# Tuning a minibinder against an algal ferroxidase

The starting design is a helical minibinder of 76 residues, aimed at a ferroxidase from core chlorophytes, or possibly one domain of it.

Target: MPALRAPHHLKFKRGFSEDLRVVSSSLTENDYHHVADATMEVMAEKLEAYVEESDVDGGDVEYSQGVLTVKLGPKGTFVVNKQTPNRQIWLSSPVSGPFRFDYEGGRWRYSRDHRDLLLLLQEEIGGLVGRPLQLE

Starting binder: ESDEELFRRAKRLAKRTGNKELNASALIFKNLILMIEYLEREEDDEEVRRQRAYAEEQLEEYRAKLRELIEKIESQ

Predicted complex (target, then binder):
Amino acid sequence: MPALRAPHHLKFKRGFSEDLRVVSSSLTENDYHHVADATMEVMAEKLEAYVEESDVDGGDVEYSQGVLTVKLGPKGTFVVNKQTPNRQIWLSSPVSGPFRFDYEGGRWRYSRDHRDLLLLLQEEIGGLVGRPLQLE
Amino acid sequence: ESDEELFRRAKRLAKRTGNKELNASALIFKNLILMIEYLEREEDDEEVRRQRAYAEEQLEEYRAKLRELIEKIESQ
Repeated sequence: MPALRAPHHLKFKRGFSEDLRVVSSSLTENDYHHVADATMEVMAEKLEAYVEESDVDGGDVEYSQGVLTVKLGPKGTFVVNKQTPNRQIWLSSPVSGPFRFDYEGGRWRYSRDHRDLLLLLQEEIGGLVGRPLQLE
Repeated sequence: ESDEELFRRAKRLAKRTGNKELNASALIFKNLILMIEYLEREEDDEEVRRQRAYAEEQLEEYRAKLRELIEKIESQ
């Protein structure tokens, strides 16, 4: 019973501190779809509005079958897809190449450097288009 | 048939027919190819090797899926 107190405040980190970090491999398939679909749908909605409002030449946004495509004409195409067997979201970026993101505490992060999916897209797409993009 | 030729064939057919499943499957297939190439260039550790093995298995599954979808569509 970890309810007994130690002299140190290790209790803020709790005895299950590593267990408080939800990793993709611990998600059920249904839980994965729930969090991944929510993220993909928000990205699709906001990017569609952004591309329309920015009047991007050759711009087009499509979300279907777990795959989001963001075409920016000659600036390139971003492809974001659900990767269900791995419980991941994958990105193919014309700027920075491919990424694989794990779900971690409400965010999709690349495990090696903790880079965040939404922040990465904000920076790269916003930079290519020249207008601020907000996805969170 | 190479994976690149299969990808292009799948994409052309998806565009011609409006088939959303074929289009999405082709895009996933391409992303698997790109990820495998990327992982081959990353520092070789156990996690990279595991991720590559999973991606290669999935690539084979999607290769078969693309061929199956194409055949089904072309037989209509």

The binder lays its second helix across the target's strands, from E62 and V67 to W90 and P98. The loop that follows meets the target's R100 and R112, and the third helix reaches its P85 and N86. Every structure and binding effect here comes from computation, not experiment.

Swaps are always in the binder, and the residues they touch are the target's. Each mutant is built on and compared with the baseline, the best design so far.

## 1. What does A24->F/Q51->E do?

A24 rests on the target's Q65 and V67, while Q51 hydrogen-bonds to N86 and leans on R100. The result is a large predicted loss, with no reliable pose. Phenylalanine may be too big for alanine's spot, though the new charge could also matter.

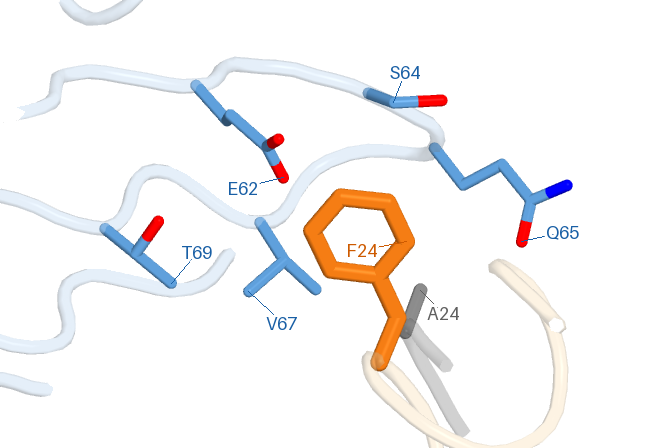
A24->F near the target's Q65 and V67, with the old side chain gray, the new one orange and target residues blue. Here and below, any dashes link polar atoms that lie close in one sampled model; the text follows the consensus of the predictions, so the two can differ.

## 2. How does N31->H/Y38->L fare?

N31 hydrogen-bonds to the target's N81, and Y38 lies against P98. The mutant gives a predicted loss. H31 keeps the bond, adds one to S92 and touches V79, W90 and L91, while L38 still meets P98. Elsewhere, Q51 trades its bond to the target's N86 for one to R100. These contacts don't readily explain the drop.

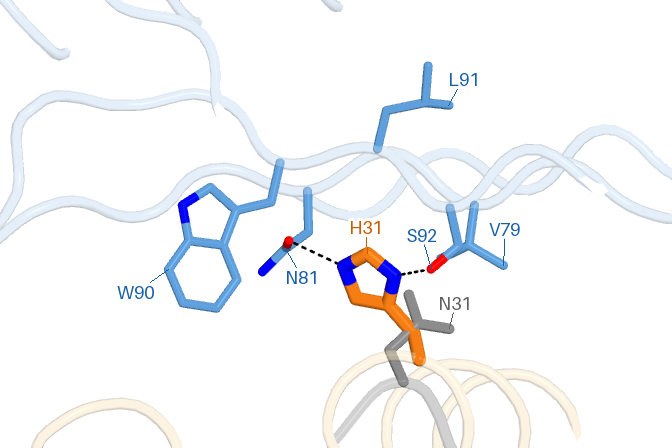
N31->H among the target's V79, N81, W90 and S92.

## 3. What about L32->P/E42->K?

L32 sits against the target's W90. E42 forms salt bridges with R100 and R112 and a hydrogen bond with Y110. A large predicted loss follows, and the pose becomes uncertain. Either swap could be responsible: proline disrupts helices, and lysine brings positive charge toward arginines.

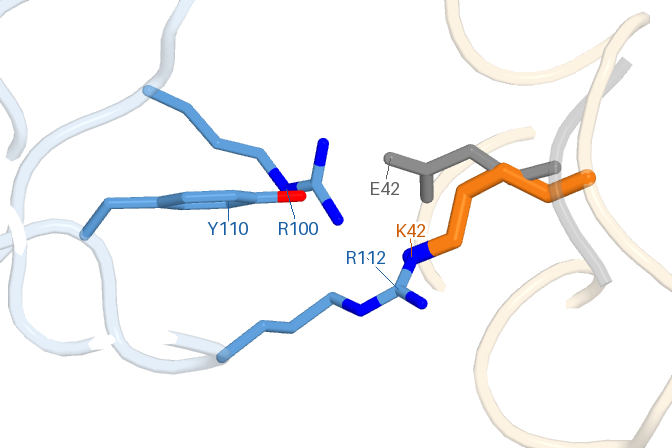
E42->K overlaid on the baseline pose, by the target's R100, Y110 and R112.

## 4. Where does N31->H/L39->Y lead?

N31 bonds to the target's N81, and L39 only grazes R100. This pair brings a large predicted loss. H31 holds N81 and bonds to the backbone of L91 and S92. Y39 bonds to R100, but the binder's E42 and M35 lose their salt bridge and packing with that arginine. The tyrosine may be displacing more useful partners.

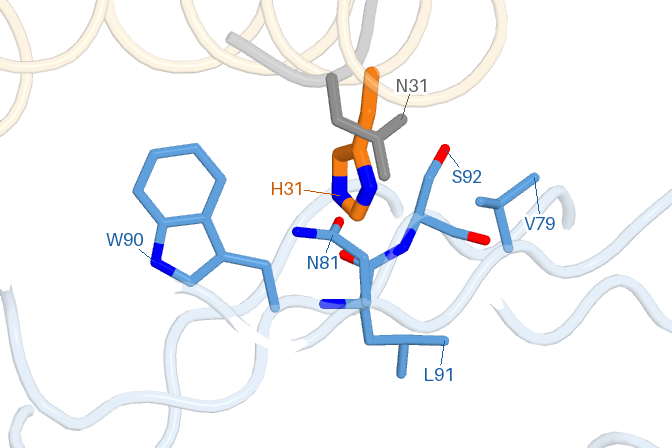
N31->H beside the target's N81, W90, L91 and S92.

## 5. What happens with E21->N/M35->L?

E21 brushes the target's Q65, whereas M35 nestles among W90, P98, F99 and R100. The predicted loss is large, and no convincing complex forms. Branched leucine may fit this patch less well than flexible methionine, though E21 changes too.

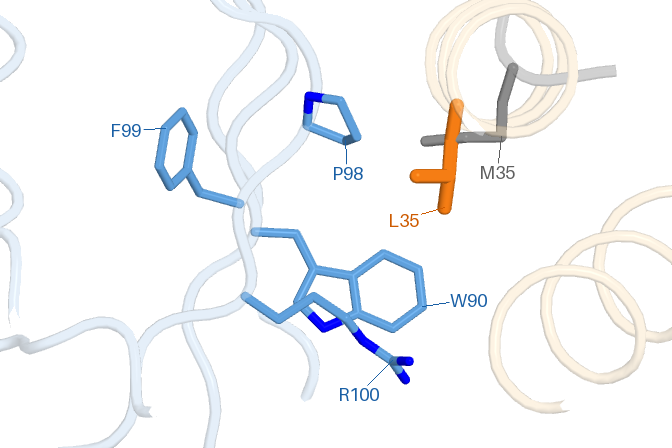
M35->L against the target's W90, P98, F99 and R100.

## 6. What comes of I28->F/N31->W?

I28 touches the target's V67 and N81, and N31 bonds to N81. Together the swaps produce a large predicted loss. The binder has no dependable placement, perhaps because large rings on neighboring turns keep the helix off the strands.

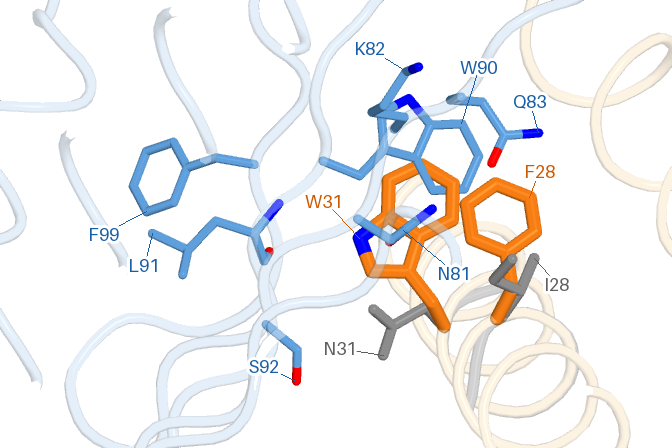
I28->F/N31->W overlaid on the baseline pose, near the target's N81, Q83 and W90.

## 7. How does V48->T/Y54->R play out?

These third-helix residues only skim the target, V48 at R100 and Y54 at N86. The mutant shows a large predicted loss. T48 finds no lasting partner and R54 meets P85. The binder shifts, and its Q51 and Q58 let go of the target's N86, which suggests that even fringe residues help set the pose.

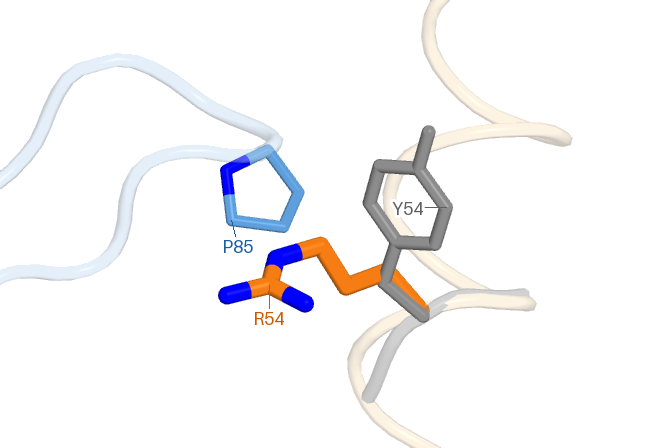
Y54->R by the target's P85, with the old binder overlaid on the new pose.

## 8. What does K20->R/I28->K change?

K20 makes a salt bridge with the target's E62, and I28 lies on V67 and N81. Here the prediction is a large loss. R20 keeps the bridge, but K28 leaves V67 and bonds to the backbone of K82. The pose moves, and E42 loses the target's Y110. A charge may be a poor substitute for hydrocarbon against valine.

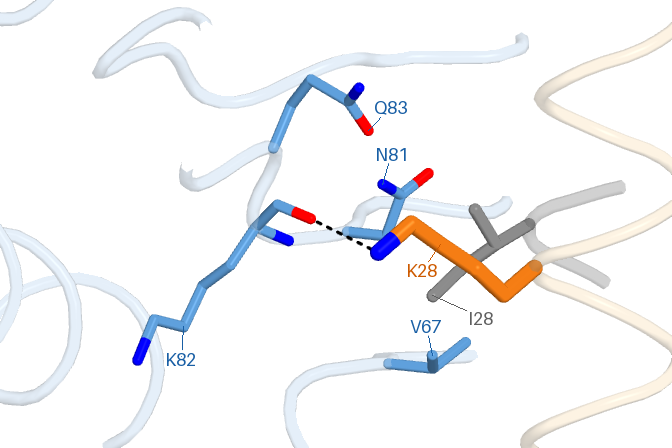
I28->K near the target's V67, N81 and K82.

## 9. And E21->D/Q51->H?

E21 scarcely reaches the target's Q65, while Q51 bonds to N86 and touches R100. The outcome is a large predicted loss, without a trustworthy pose. Histidine may not match glutamine's reach and flexibility, but the shorter acid at 21 cannot be ruled out.

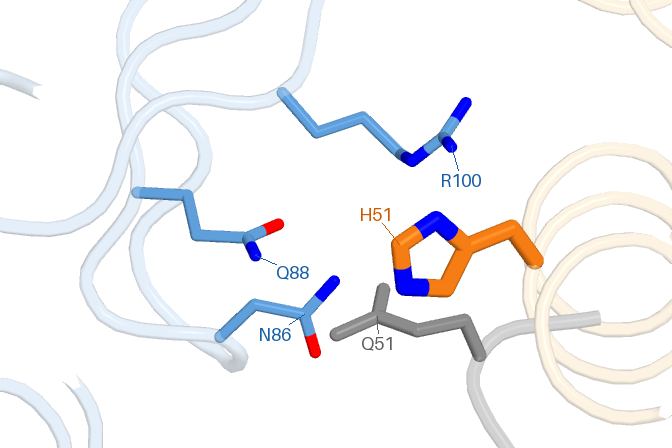
Q51->H near the target's N86, Q88 and R100.

## 10. What follows from E21->V/E42->D?

E21 is at the edge of the target's Q65, and E42 engages R100, Y110 and R112. The swaps add up to a large predicted loss. Neither new residue holds a stable contact, and Q58 loses its bonds to the target's Q83 and N86. Aspartate keeps the charge but is a carbon shorter, which may make the network harder to maintain.

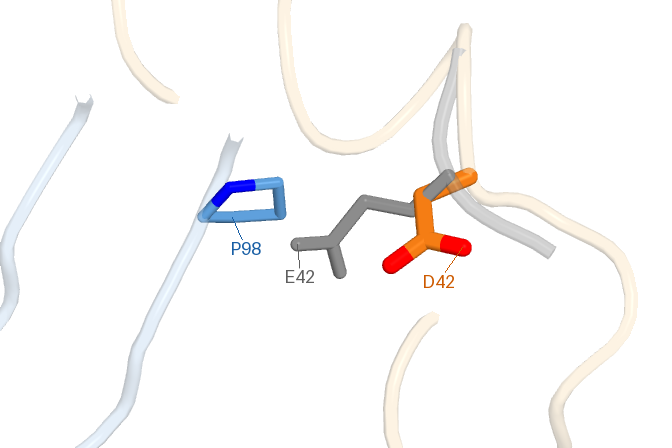
E42->D and the target's P98, with the old binder overlaid on the new pose.

## 11. How does I28->N/Q58->F turn out?

I28 contacts the target's V67 and N81. Q58 bonds to Q83 and N86 and rests on P85. A large loss is predicted. N28 bonds to N81 but gives up V67, while F58 keeps only P85. Each swap plausibly mismatches its surroundings, removing hydrocarbon from a valine or a polar partner from amides.

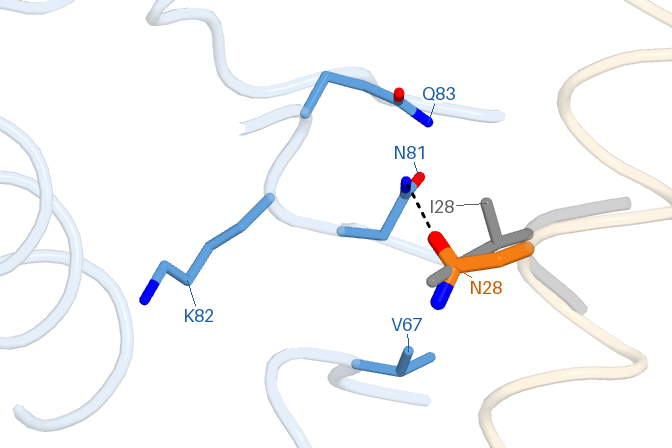
I28->N beside the target's V67 and N81.

## 12. What is the effect of L27->G/Q58->L?

L27 covers the target's V67, and Q58 meets Q83, P85 and N86. This mutant takes a large predicted loss and has no settled pose. Glycine removes the side chain and tends to loosen helices, while leucine cannot make glutamine's hydrogen bonds. Both could contribute.

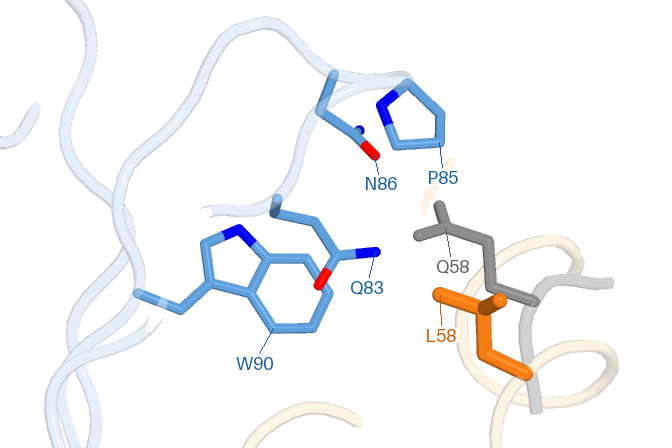
Q58->L by the target's Q83, P85 and N86.

## 13. What about Y38->M/Q58->Y?

Y38 lies on the target's P98, and Q58 bonds to Q83 and N86 beside P85. It comes out as a predicted loss. M38 and Y58 still touch their respective prolines, but the bonds from 58 vanish, as does Q51's bond to the target's N86. Packing alone apparently doesn't replace those polar links.

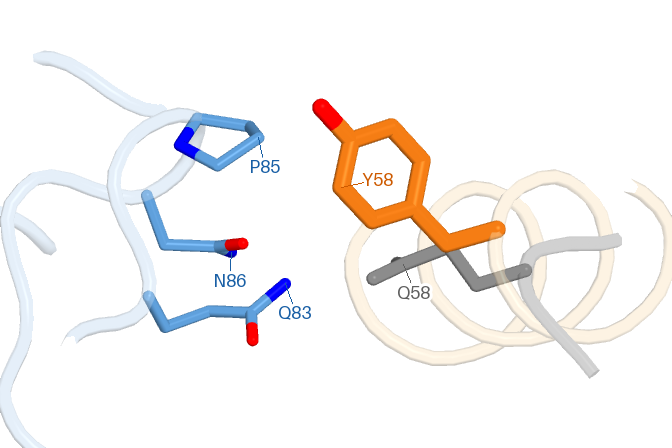
Q58->Y by the target's Q83, P85 and N86.

## 14. How does N31->I/E42->D do?

N31 bonds to the target's N81, while E42 pairs with R100 and R112 and bonds to Y110. The answer is a large predicted loss. I31 settles against V79, N81 and W90. D42 keeps the salt bridges but misses Y110, and the third helix loses its bonds to the target's N86. The shorter acid is again a suspect, as is isoleucine's branching close to the backbone.

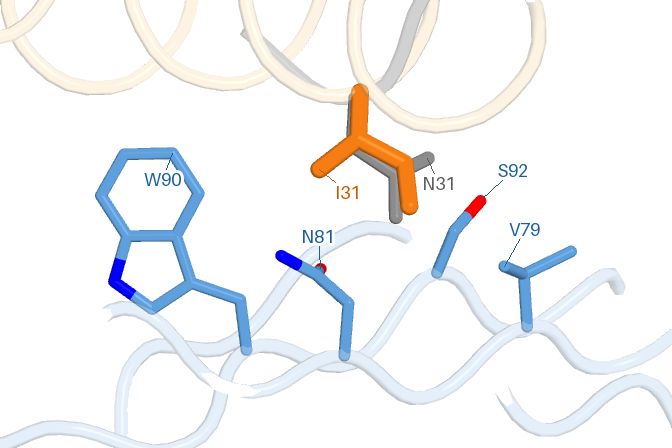
N31->I among the target's V79, N81, W90 and S92.

## 15. What does L27->Y/N31->L do?

L27 touches the target's V67, and N31 bonds to N81. The pair delivers a predicted gain and becomes the baseline. Y27 spreads over T69, K71, T77 and V79, while L31 sits against V79, W90, L91 and S92. The binder's L39 and A55 now reach the target's R100 and W90, respectively, and Q51 moves its bond from N86 to R100. Broader nonpolar coverage of the strands probably outweighs the lost N81 bond, though neither swap can take sole credit.

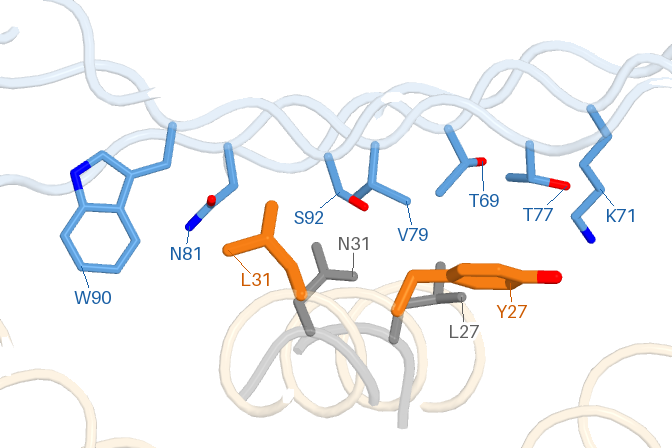
L27->Y/N31->L over the target's T69, K71, T77, V79 and W90.

## 16. Where does E21->M/M35->L lead?

In this baseline, E21 rests on the target's Q65, and M35 on W90, P98, F99 and R100. The change brings a large predicted loss. M21 keeps Q65, but L35 misses F99, and the recently added contacts from the binder's L39 and A55 disappear. Leucine at 35 now features in two losses, hinting that methionine's shape matters, although position 21 changes both times.

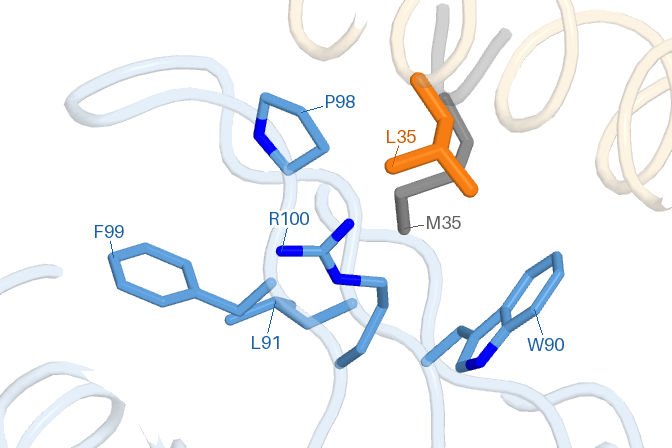
M35->L beside the target's W90, P98, F99 and R100.

## 17. What comes of E21->V/Y27->F?

E21 leans on the target's Q65, and Y27 covers T69, K71, T77 and V79. Predicted binding is essentially unchanged, so the baseline stays. F27 has the same partners as tyrosine, V21 hardly reaches Q65, and the binder's A24 slips off the target's V67. The ring at 27 seems to matter more than its hydroxyl, and 21 looks tolerant of valine.

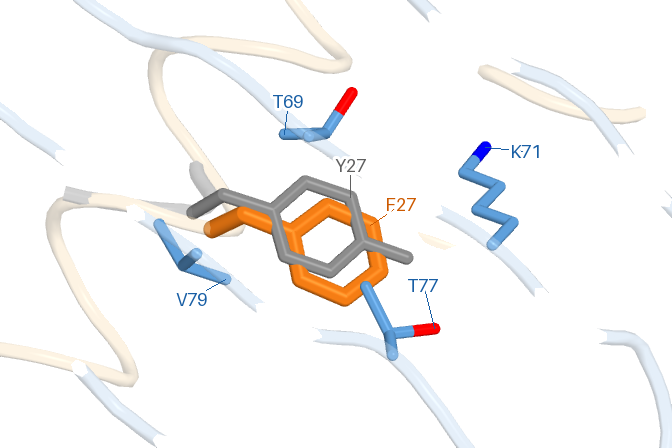
Y27->F over the target's T69, K71, T77 and V79.

## 18. How does T17->S/I28->L fare?

T17, in the first helix, has no regular contact with the target, while I28 meets V67 and N81. This yields a predicted gain, and both swaps carry forward. S17 stays off the target and L28 keeps isoleucine's partners. The binder's A24 picks up the target's S64, while its D45 loses a salt bridge to R112. Leucine may seat the helix better, but the contacts don't settle the cause.

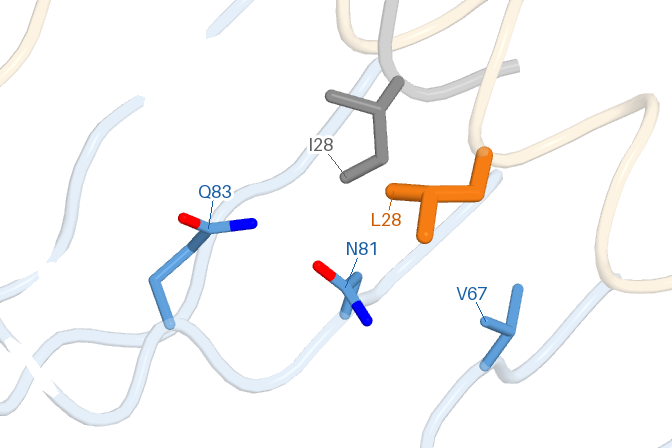
I28->L beside the target's V67, N81 and Q83.

## 19. What happens with M35->D/Q58->T?

M35 now touches the target's W90, P98 and R100, and Q58 bonds to Q83. The mutant suffers a large predicted loss, with no credible pose. Burying aspartate against tryptophan and proline is likely costly, and threonine may be too short to reach Q83.

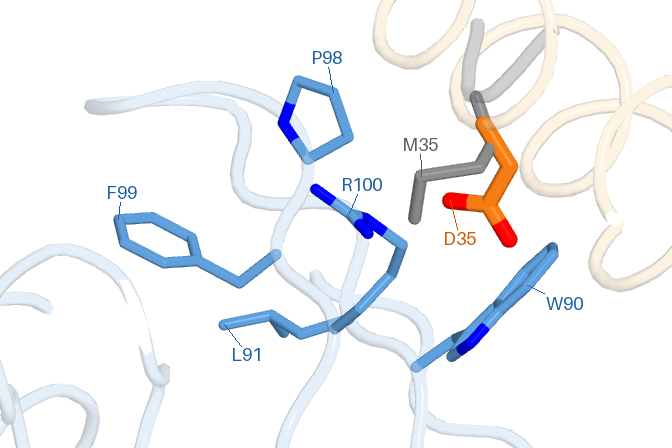
M35->D overlaid on the baseline pose, near the target's W90, P98 and R100.

## What this target wants

The best design is mutant 18, which carries T17->S/L27->Y/I28->L/N31->L. It shows a large predicted gain over the start, with a confidently modelled interface.

Final binder: ESDEELFRRAKRLAKRSGNKELNASAYLFKLLILMIEYLEREEDDEEVRRQRAYAEEQLEEYRAKLRELIEKIESQ

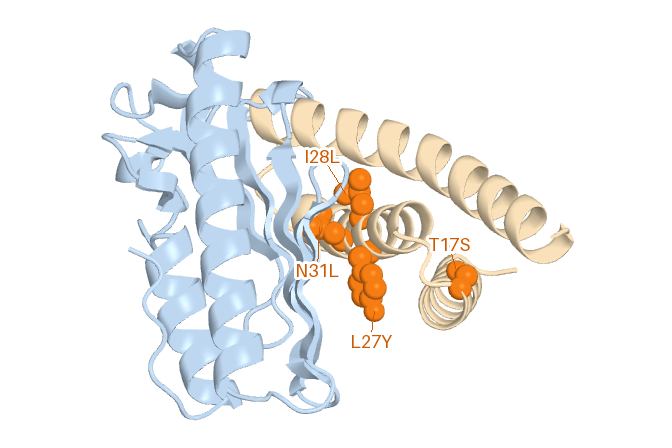
The final complex, with the target pale blue, the binder pale orange and the side chains changed from the start as orange spheres.

Because swaps come in pairs, preferences at single positions are inferences. The predictions favor a largely nonpolar stripe along the binder's second helix. That means a small residue at 24 by the target's S64 and V67, and an aromatic ring at 27 over T69, K71, T77 and V79. It continues with leucine at 28 against V67 and N81, leucine at 31 against V79 and W90, and methionine at 35 between W90 and P98.

Around that stripe, they favor polar side chains with enough reach. The binder's E42 meets the target's R100, Y110 and R112, its Q51 bonds to R100, and its Q58 to Q83. N23 bonds to the target's E62 and K71, while Y38 rests on P98 and bonds to Y110.

Predicted losses accompany rings at 24, 28, 31 or 39, polar or charged residues at 28, and glycine or proline in the second helix. They also accompany a shortened or reversed charge at 42, and every replacement tried for M35, Y38, Q51 or Q58. The models favor covering the target's strands with well-fitting nonpolar side chains while keeping the polar links at the rim.